# Side-chain replacements in a minibinder for a Pseudomonas DUF1652 protein

The target is a DUF1652 domain-containing protein from Pseudomonas.

Target sequence: MSALQLRKALESAFRPLSCDCTLSADGTLTIKLYEPCSGRVDLLVTAVRGDILASSSALSSLIEELSFEIDACRRSFSQIGRR

Starting binder sequence: SILALANRFLEELEAAPPAEVRAIFERFVRENPEVEERGVLLTAKPFGRGGSLAISVWWDPNVDEPNN

Predicted structure:
Amino acid sequence: MSALQLRKALESAFRPLSCDCTLSADGTLTIKLYEPCSGRVDLLVTAVRGDILASSSALSSLIEELSFEIDACRRSFSQIGRR
Amino acid sequence: SILALANRFLEELEAAPPAEVRAIFERFVRENPEVEERGVLLTAKPFGRGGSLAISVWWDPNVDEPNN
């Protein structure tokens, strides 16, 4: 699958977030999940192994890991907002 | 503005080679200590097991952070 197809899959999985996916020259991916209305970037992940493009099971694992990290960031932000 | 500064920082990270990303993040935090004082959360942590780095910049764009 292509980086464009990956972007569409991630946007479908993380709706209403938007996704930018960039393939680096070293074969790794940079994935950005952001809120299109505010511009807030929920997560930017660098150096993701490009082999996720070769397997649907690797894509599913990536989605689970991204979801876990987004939830962790949301919890951390909620704790800081009261300090 | 804090939003404009955060967006420029993220654009720099997106353009950088992966090996430089941690250094760029650390430089930004060092040079802009007021960003966290204004209620922006900056994190950089390992993602998965392959050496990937997950970076987040969180702020409320509807609040100018009057309560630091």

All structures here are computed rather than measured, and every verdict on binding is a prediction drawn from the modelled interface.

## Round 1

Glutamine in place of Leu41, on the binder's first strand, leaves predicted binding about the same. Leucine lies against the target's helical residues Ser76, Phe77 and Ile80, whereas glutamine reaches only Phe77. Binder Trp58 also loses touch with target Cys73. These losses carry no evident cost, and the starting design remains the incumbent, the best so far.

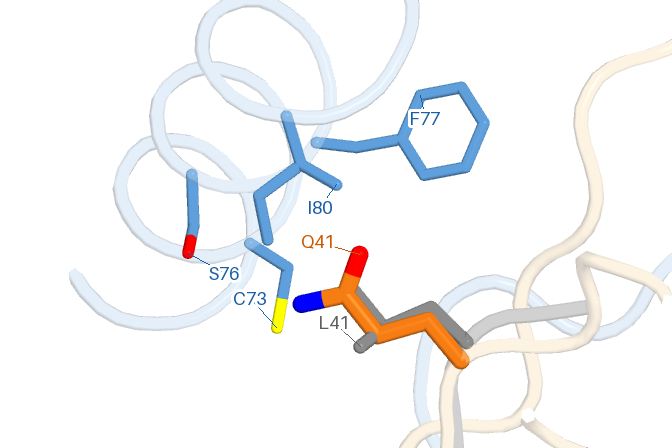
Glutamine (orange) in place of Leu41 (gray), with target Cys73, Ser76, Phe77 and Ile80 in blue. The close-ups each come from a single predicted structure, whose polar contacts are dashed; the text counts only contacts that most of the models share.

## Round 2

Lysine in place of Leu10, in the binder's first helix, ranks level with the incumbent. A nonpolar contact with target Val41 gives way to a salt bridge with target Asp42. However, the new positive charge sits near target Lys32, which loses its salt bridge to binder Glu14. Gains and losses plausibly cancel, and leucine stays.

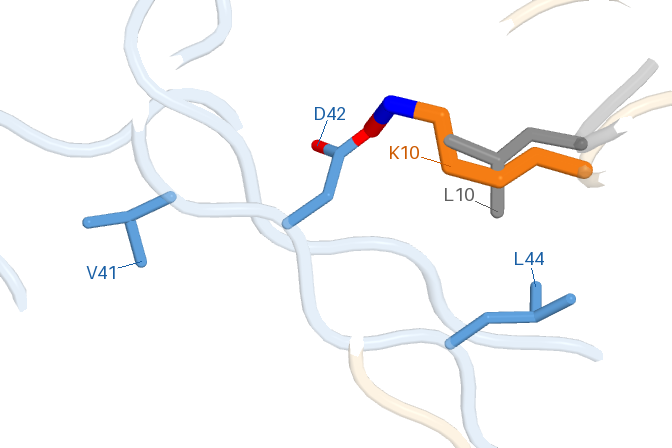
Lysine in place of Leu10, beside target Val41, Asp42 and Leu44.

## Round 3

With methionine in place of Glu14, also in the first helix, the ranking hardly moves. Methionine gives up the salt bridge to target Lys32, but still touches that residue and Leu44, and adds target Asp20 and Thr30. Broader packing may compensate for the missing charge pair. The replacement is not kept.

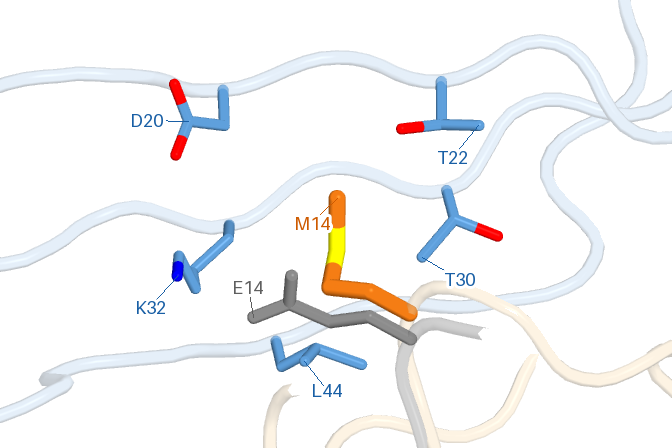
Methionine in place of Glu14, with target Asp20, Thr30, Lys32 and Leu44.

## Round 4

Asparagine in place of Gly48, in a binder loop, makes no appreciable difference to predicted binding. Glycine only grazes target Glu65, and asparagine merely brushes Glu65 and Arg49. Neither forms a substantial contact, and the incumbent stands.

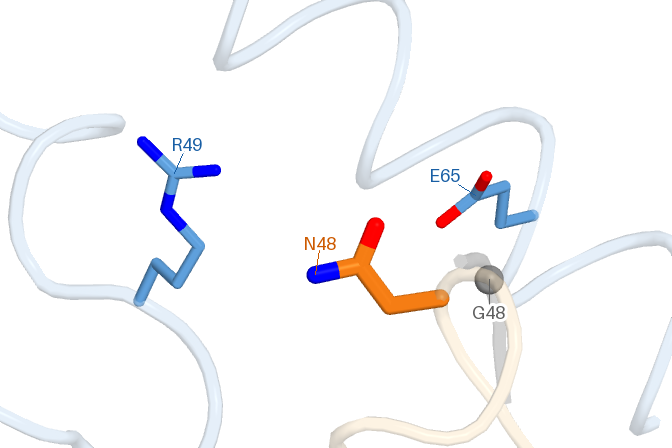
Asparagine in place of Gly48, near target Arg49 and Glu65.

## Round 5

Arginine in place of Leu3 and phenylalanine in place of Trp59 are together predicted to strengthen binding. In the first helix, position 3 skims target Ser38 with either side chain. Loop position 59 keeps its backbone hydrogen bond to target Arg40 but packs less against it in this model.

Binder Val57 gains a backbone hydrogen bond with target Val41, extending the pairing between the binder's second strand and a target strand. That may explain the gain, though neither replacement can be credited alone. Both enter the new incumbent.

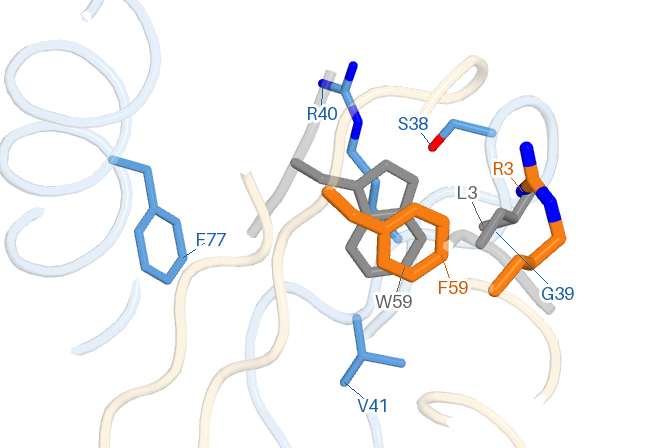
Arginine in place of Leu3 and phenylalanine in place of Trp59, with target Ser38, Arg40 and Val41.

## Round 6

Tryptophan in place of Ser56, on the second strand, ranks lower. Serine hydrogen-bonds to the backbone of target Asp42 and nestles against target Cys73. The tryptophan cannot be placed reliably, so its contacts are unknown, but so large a ring probably lacks room here. Serine stays.

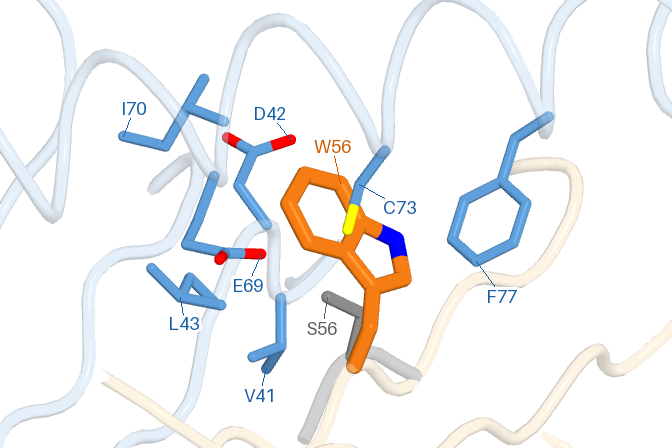
Tryptophan in place of Ser56, among target Asp42, Leu43, Ile70 and Cys73.

## Round 7

The modelled interface improves greatly with methionine in place of Trp58, on the second strand. In the incumbent, tryptophan touches target Arg40 and Phe77. Methionine keeps both and adds Asp42, Cys73 and Arg74, while binder Leu41 also reaches target Cys73.

A flexible, nonpolar chain may settle between the target's strand and helix more comfortably than a rigid ring. Tryptophan reaches those same residues in the starting design, so quality of fit probably matters more than reach. Met58 is carried forward.

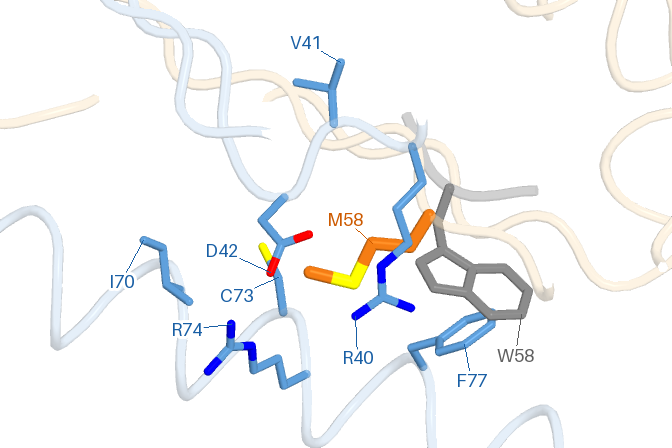
Methionine in place of Trp58, with target Arg40, Asp42, Cys73, Arg74 and Phe77.

## Round 8

Phenylalanine in place of Arg3, with threonine in place of Phe59, is predicted to weaken binding sharply. In the current incumbent, Arg3 hydrogen-bonds to the backbone of target Ser38, which a phenylalanine side chain cannot do. Both new residues lean on target Arg40, and threonine hydrogen-bonds to it.

Elsewhere, binder Leu41 leaves target Phe77, binder Ala54 leaves target Leu43, and binder Ser56 loses its bond to target Asp42. The disturbance seems widespread and cannot be assigned to one replacement. Both are dropped.

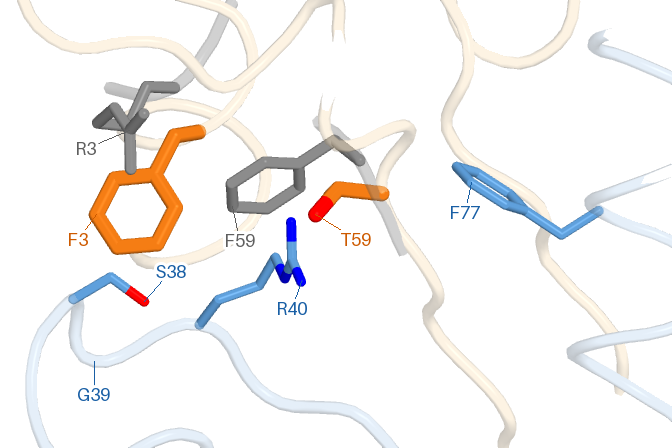
Phenylalanine in place of Arg3 and threonine in place of Phe59, near target Ser38 and Arg40.

## Round 9

The design ranks lower with methionine in place of Lys45 and isoleucine in place of Phe47. On the first strand, methionine touches target Glu69 but cannot reproduce lysine's salt bridge to it. In the following loop, phenylalanine covers target Val45, Leu62, Glu65, Leu66 and Glu69, while the smaller isoleucine retains only Val45 and Glu69. Either loss could be responsible, and neither replacement is kept.

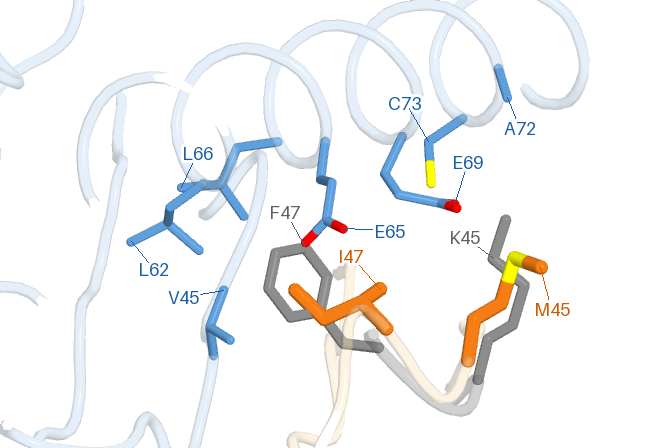
Methionine in place of Lys45 and isoleucine in place of Phe47, with target Val45, Leu62, Leu66 and Glu69.

## Round 10

With tyrosine in place of Met58 and glutamate in place of Pro66, the modelled interface deteriorates. Tyrosine meets the same target residues as methionine and adds a hydrogen bond to Arg40. Yet binder Ala54 loses target Leu43, and binder Val57 loses its backbone bond to target Val41, suggesting that the ring disturbs the strand pairing. Loop position 66 makes no lasting target contact in either form, although an indirect effect remains possible. The incumbent holds.

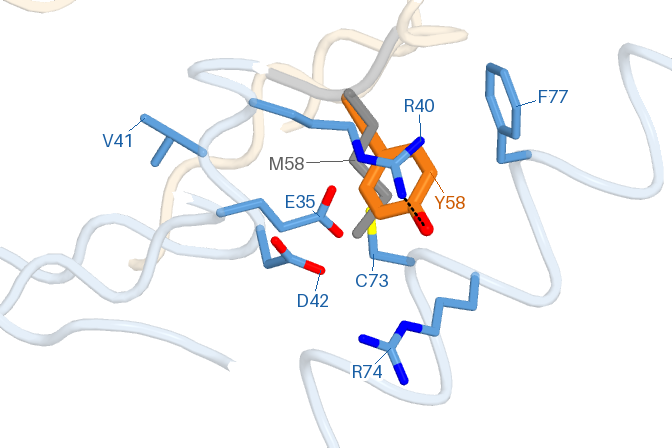
Tyrosine in place of Met58, among target Arg40, Asp42, Cys73, Arg74 and Phe77.

## Round 11

Predicted binding is essentially unchanged by glutamate in place of Pro61. Either residue at this loop position makes only glancing contact with target Ser38. Neighbouring binder Asp60 settles against target Phe77 without evident benefit, and proline stays.

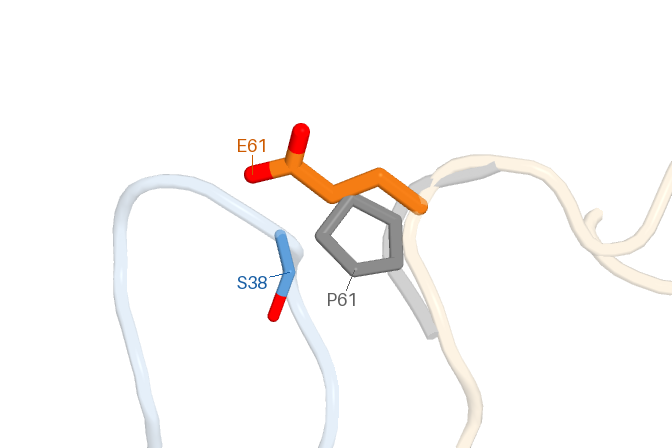
Glutamate in place of Pro61, beside target Ser38.

## Round 12

Proline in place of Asp60, combined with glutamate in place of Pro61, ranks lower. The new proline rests on target Phe77, but Glu61 has no steady partner, and binder Met58 loses target Arg40. Since Glu61 alone is neutral, suspicion falls on Pro60 or the combination. Proline restricts the backbone and may reshape this loop. Neither replacement is retained.

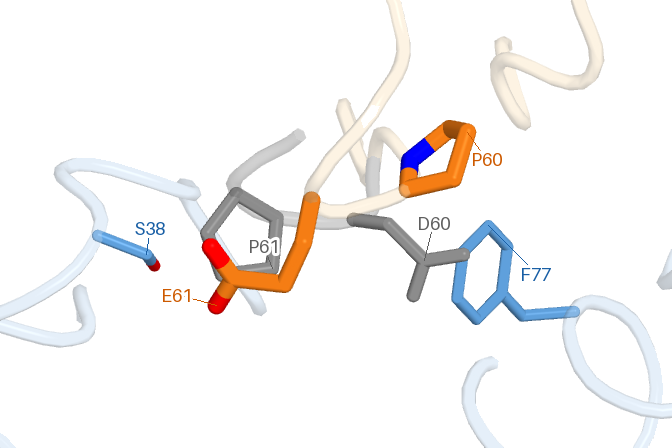
Proline in place of Asp60 and glutamate in place of Pro61, with target Ser38 and Phe77.

## Round 13

Isoleucine in place of Leu41 is predicted to weaken binding. It holds on to target Phe77 and Ile80 but loses Cys73 and Ser76, so branching nearer the backbone may suit this helix surface poorly. Glutamine sheds contacts without penalty in round 1, however, so lost contacts are an incomplete explanation. Shape may matter more now that Met58 is present. Leucine stays.

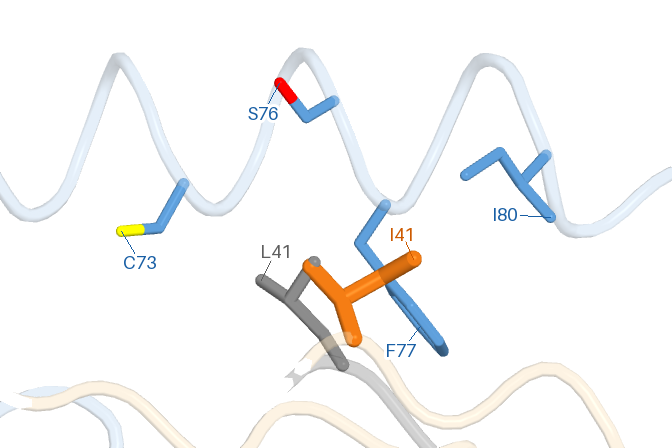
Isoleucine in place of Leu41, with target Cys73, Ser76, Phe77 and Ile80.

## Round 14

Valine in place of Leu10 and arginine in place of Met58 together rank far lower. Valine preserves the contact with target Val41. Arginine forms a salt bridge with target Asp42 and still touches Phe77, but gives up packing with Arg40, Cys73 and Arg74, and brings its positive charge close to Arg74.

Binder Arg3 loses its bond to target Ser38, and binder Leu41 loses target Cys73 and Ser76. Repulsion and poorer packing may outweigh the salt bridge, though this round alone cannot separate the replacements. The incumbent is unchanged.

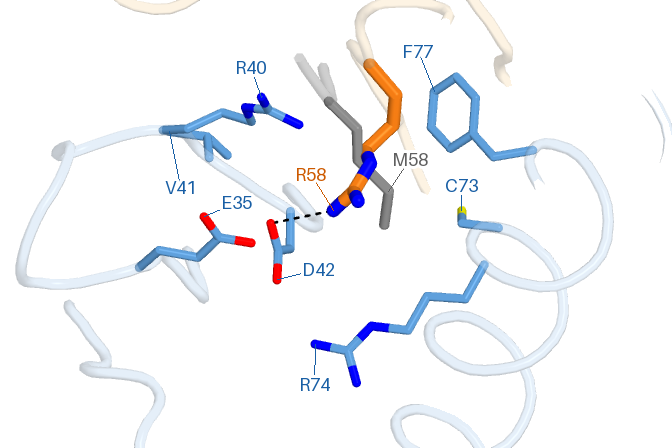
Arginine in place of Met58, with target Arg40, Asp42, Arg74 and Phe77.

## Round 15

On its own, valine in place of Leu10 improves the modelled interface. Both side chains touch target Val41, and the only new feature is binder Glu14 approaching the like-charged target Asp20, so the contacts do not explain the gain. The result does point to Arg58 as the liability in round 14. Val10 joins the incumbent.

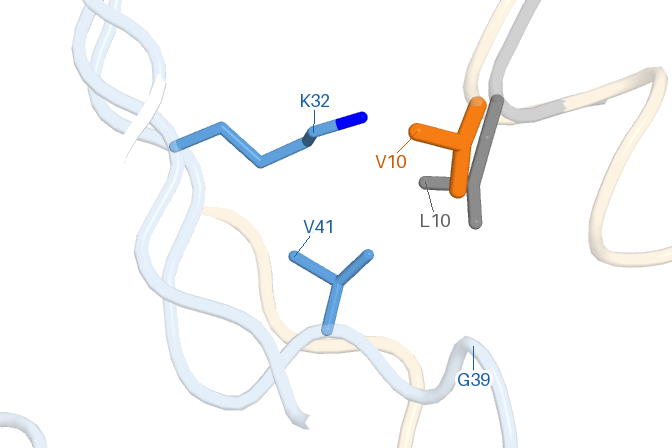
Valine in place of Leu10, near target Lys32, Gly39 and Val41.

## Round 16

Predicted binding weakens greatly with threonine in place of Val21 and asparagine in place of Met58. In the second helix, threonine touches target Thr46 just as valine does. The short, polar asparagine keeps only target Phe77, and binder Leu41, Ala54 and Ser56 also lose contacts. An underfilled site at position 58 is the likelier cause, although threonine is not tested alone. Both are discarded.

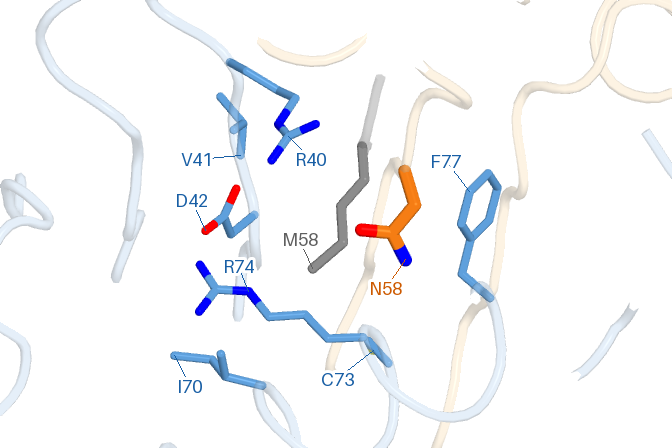
Asparagine in place of Met58, among target Arg40, Asp42, Cys73, Arg74 and Phe77.

## Round 17

Leucine in place of Ser56 makes the modelled interface deteriorate severely. Leucine contacts target Leu43 and Cys73, but lacks the hydroxyl that bonds to the backbone of Asp42. Binder Val57 loses its backbone bond to target Val41, and binder Leu41 and Ala54 lose packing. Taken with the tryptophan result, this suggests that bulk here pushes the paired strands apart. Serine stays.

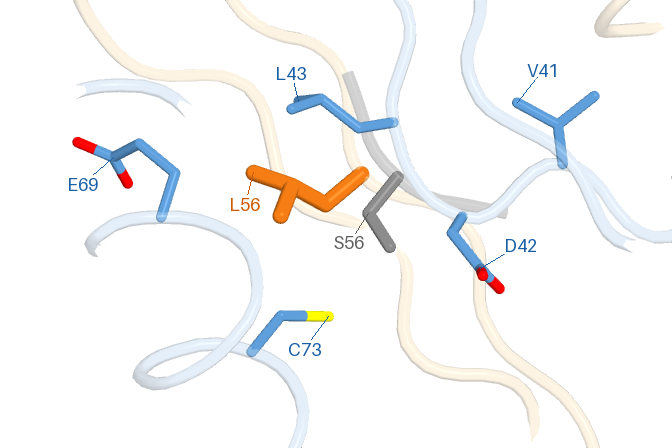
Leucine in place of Ser56, with target Val41, Asp42, Leu43 and Cys73.

## The final design and what the target favors

The best design is the incumbent from round 15, which ranks far higher than the start and has a confidently predicted interface. It carries arginine in place of Leu3, valine in place of Leu10, methionine in place of Trp58 and phenylalanine in place of Trp59.

Final binder sequence: SIRALANRFVEELEAAPPAEVRAIFERFVRENPEVEERGVLLTAKPFGRGGSLAISVMFDPNVDEPNN

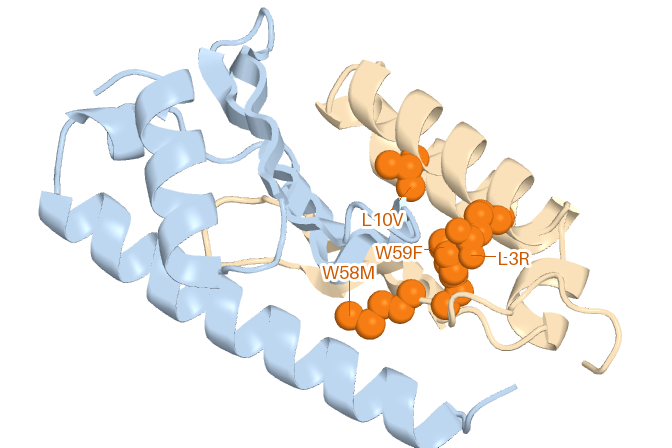
The final complex, with the target pale blue, the binder pale orange and side chains that differ from the start as orange spheres.

The predictions favor a binder that pairs a strand with the target's, joining the backbones of binder Leu53, Ile55 and Val57 to target Thr46, Leu44 and Val41. Along that binder strand, they prefer a small hydrogen-bonding serine at 56 and a flexible, nonpolar methionine at 58.

Against the target's helical surface, they favor binder Leu41 over isoleucine, and the pair of positive Lys45 and aromatic Phe47. Elsewhere on the binder, compact Val10 is preferred, as are Arg3 and Phe59, which are tested only together. The single replacements tried at binder positions 14, 48 and 61 make little difference.

The predictions argue against bulk at binder position 56 and, on the evidence of paired replacements, proline at 60. At position 58, aromatic, positively charged and short polar side chains all appear less suitable than methionine, even when they offer a new hydrogen bond or salt bridge.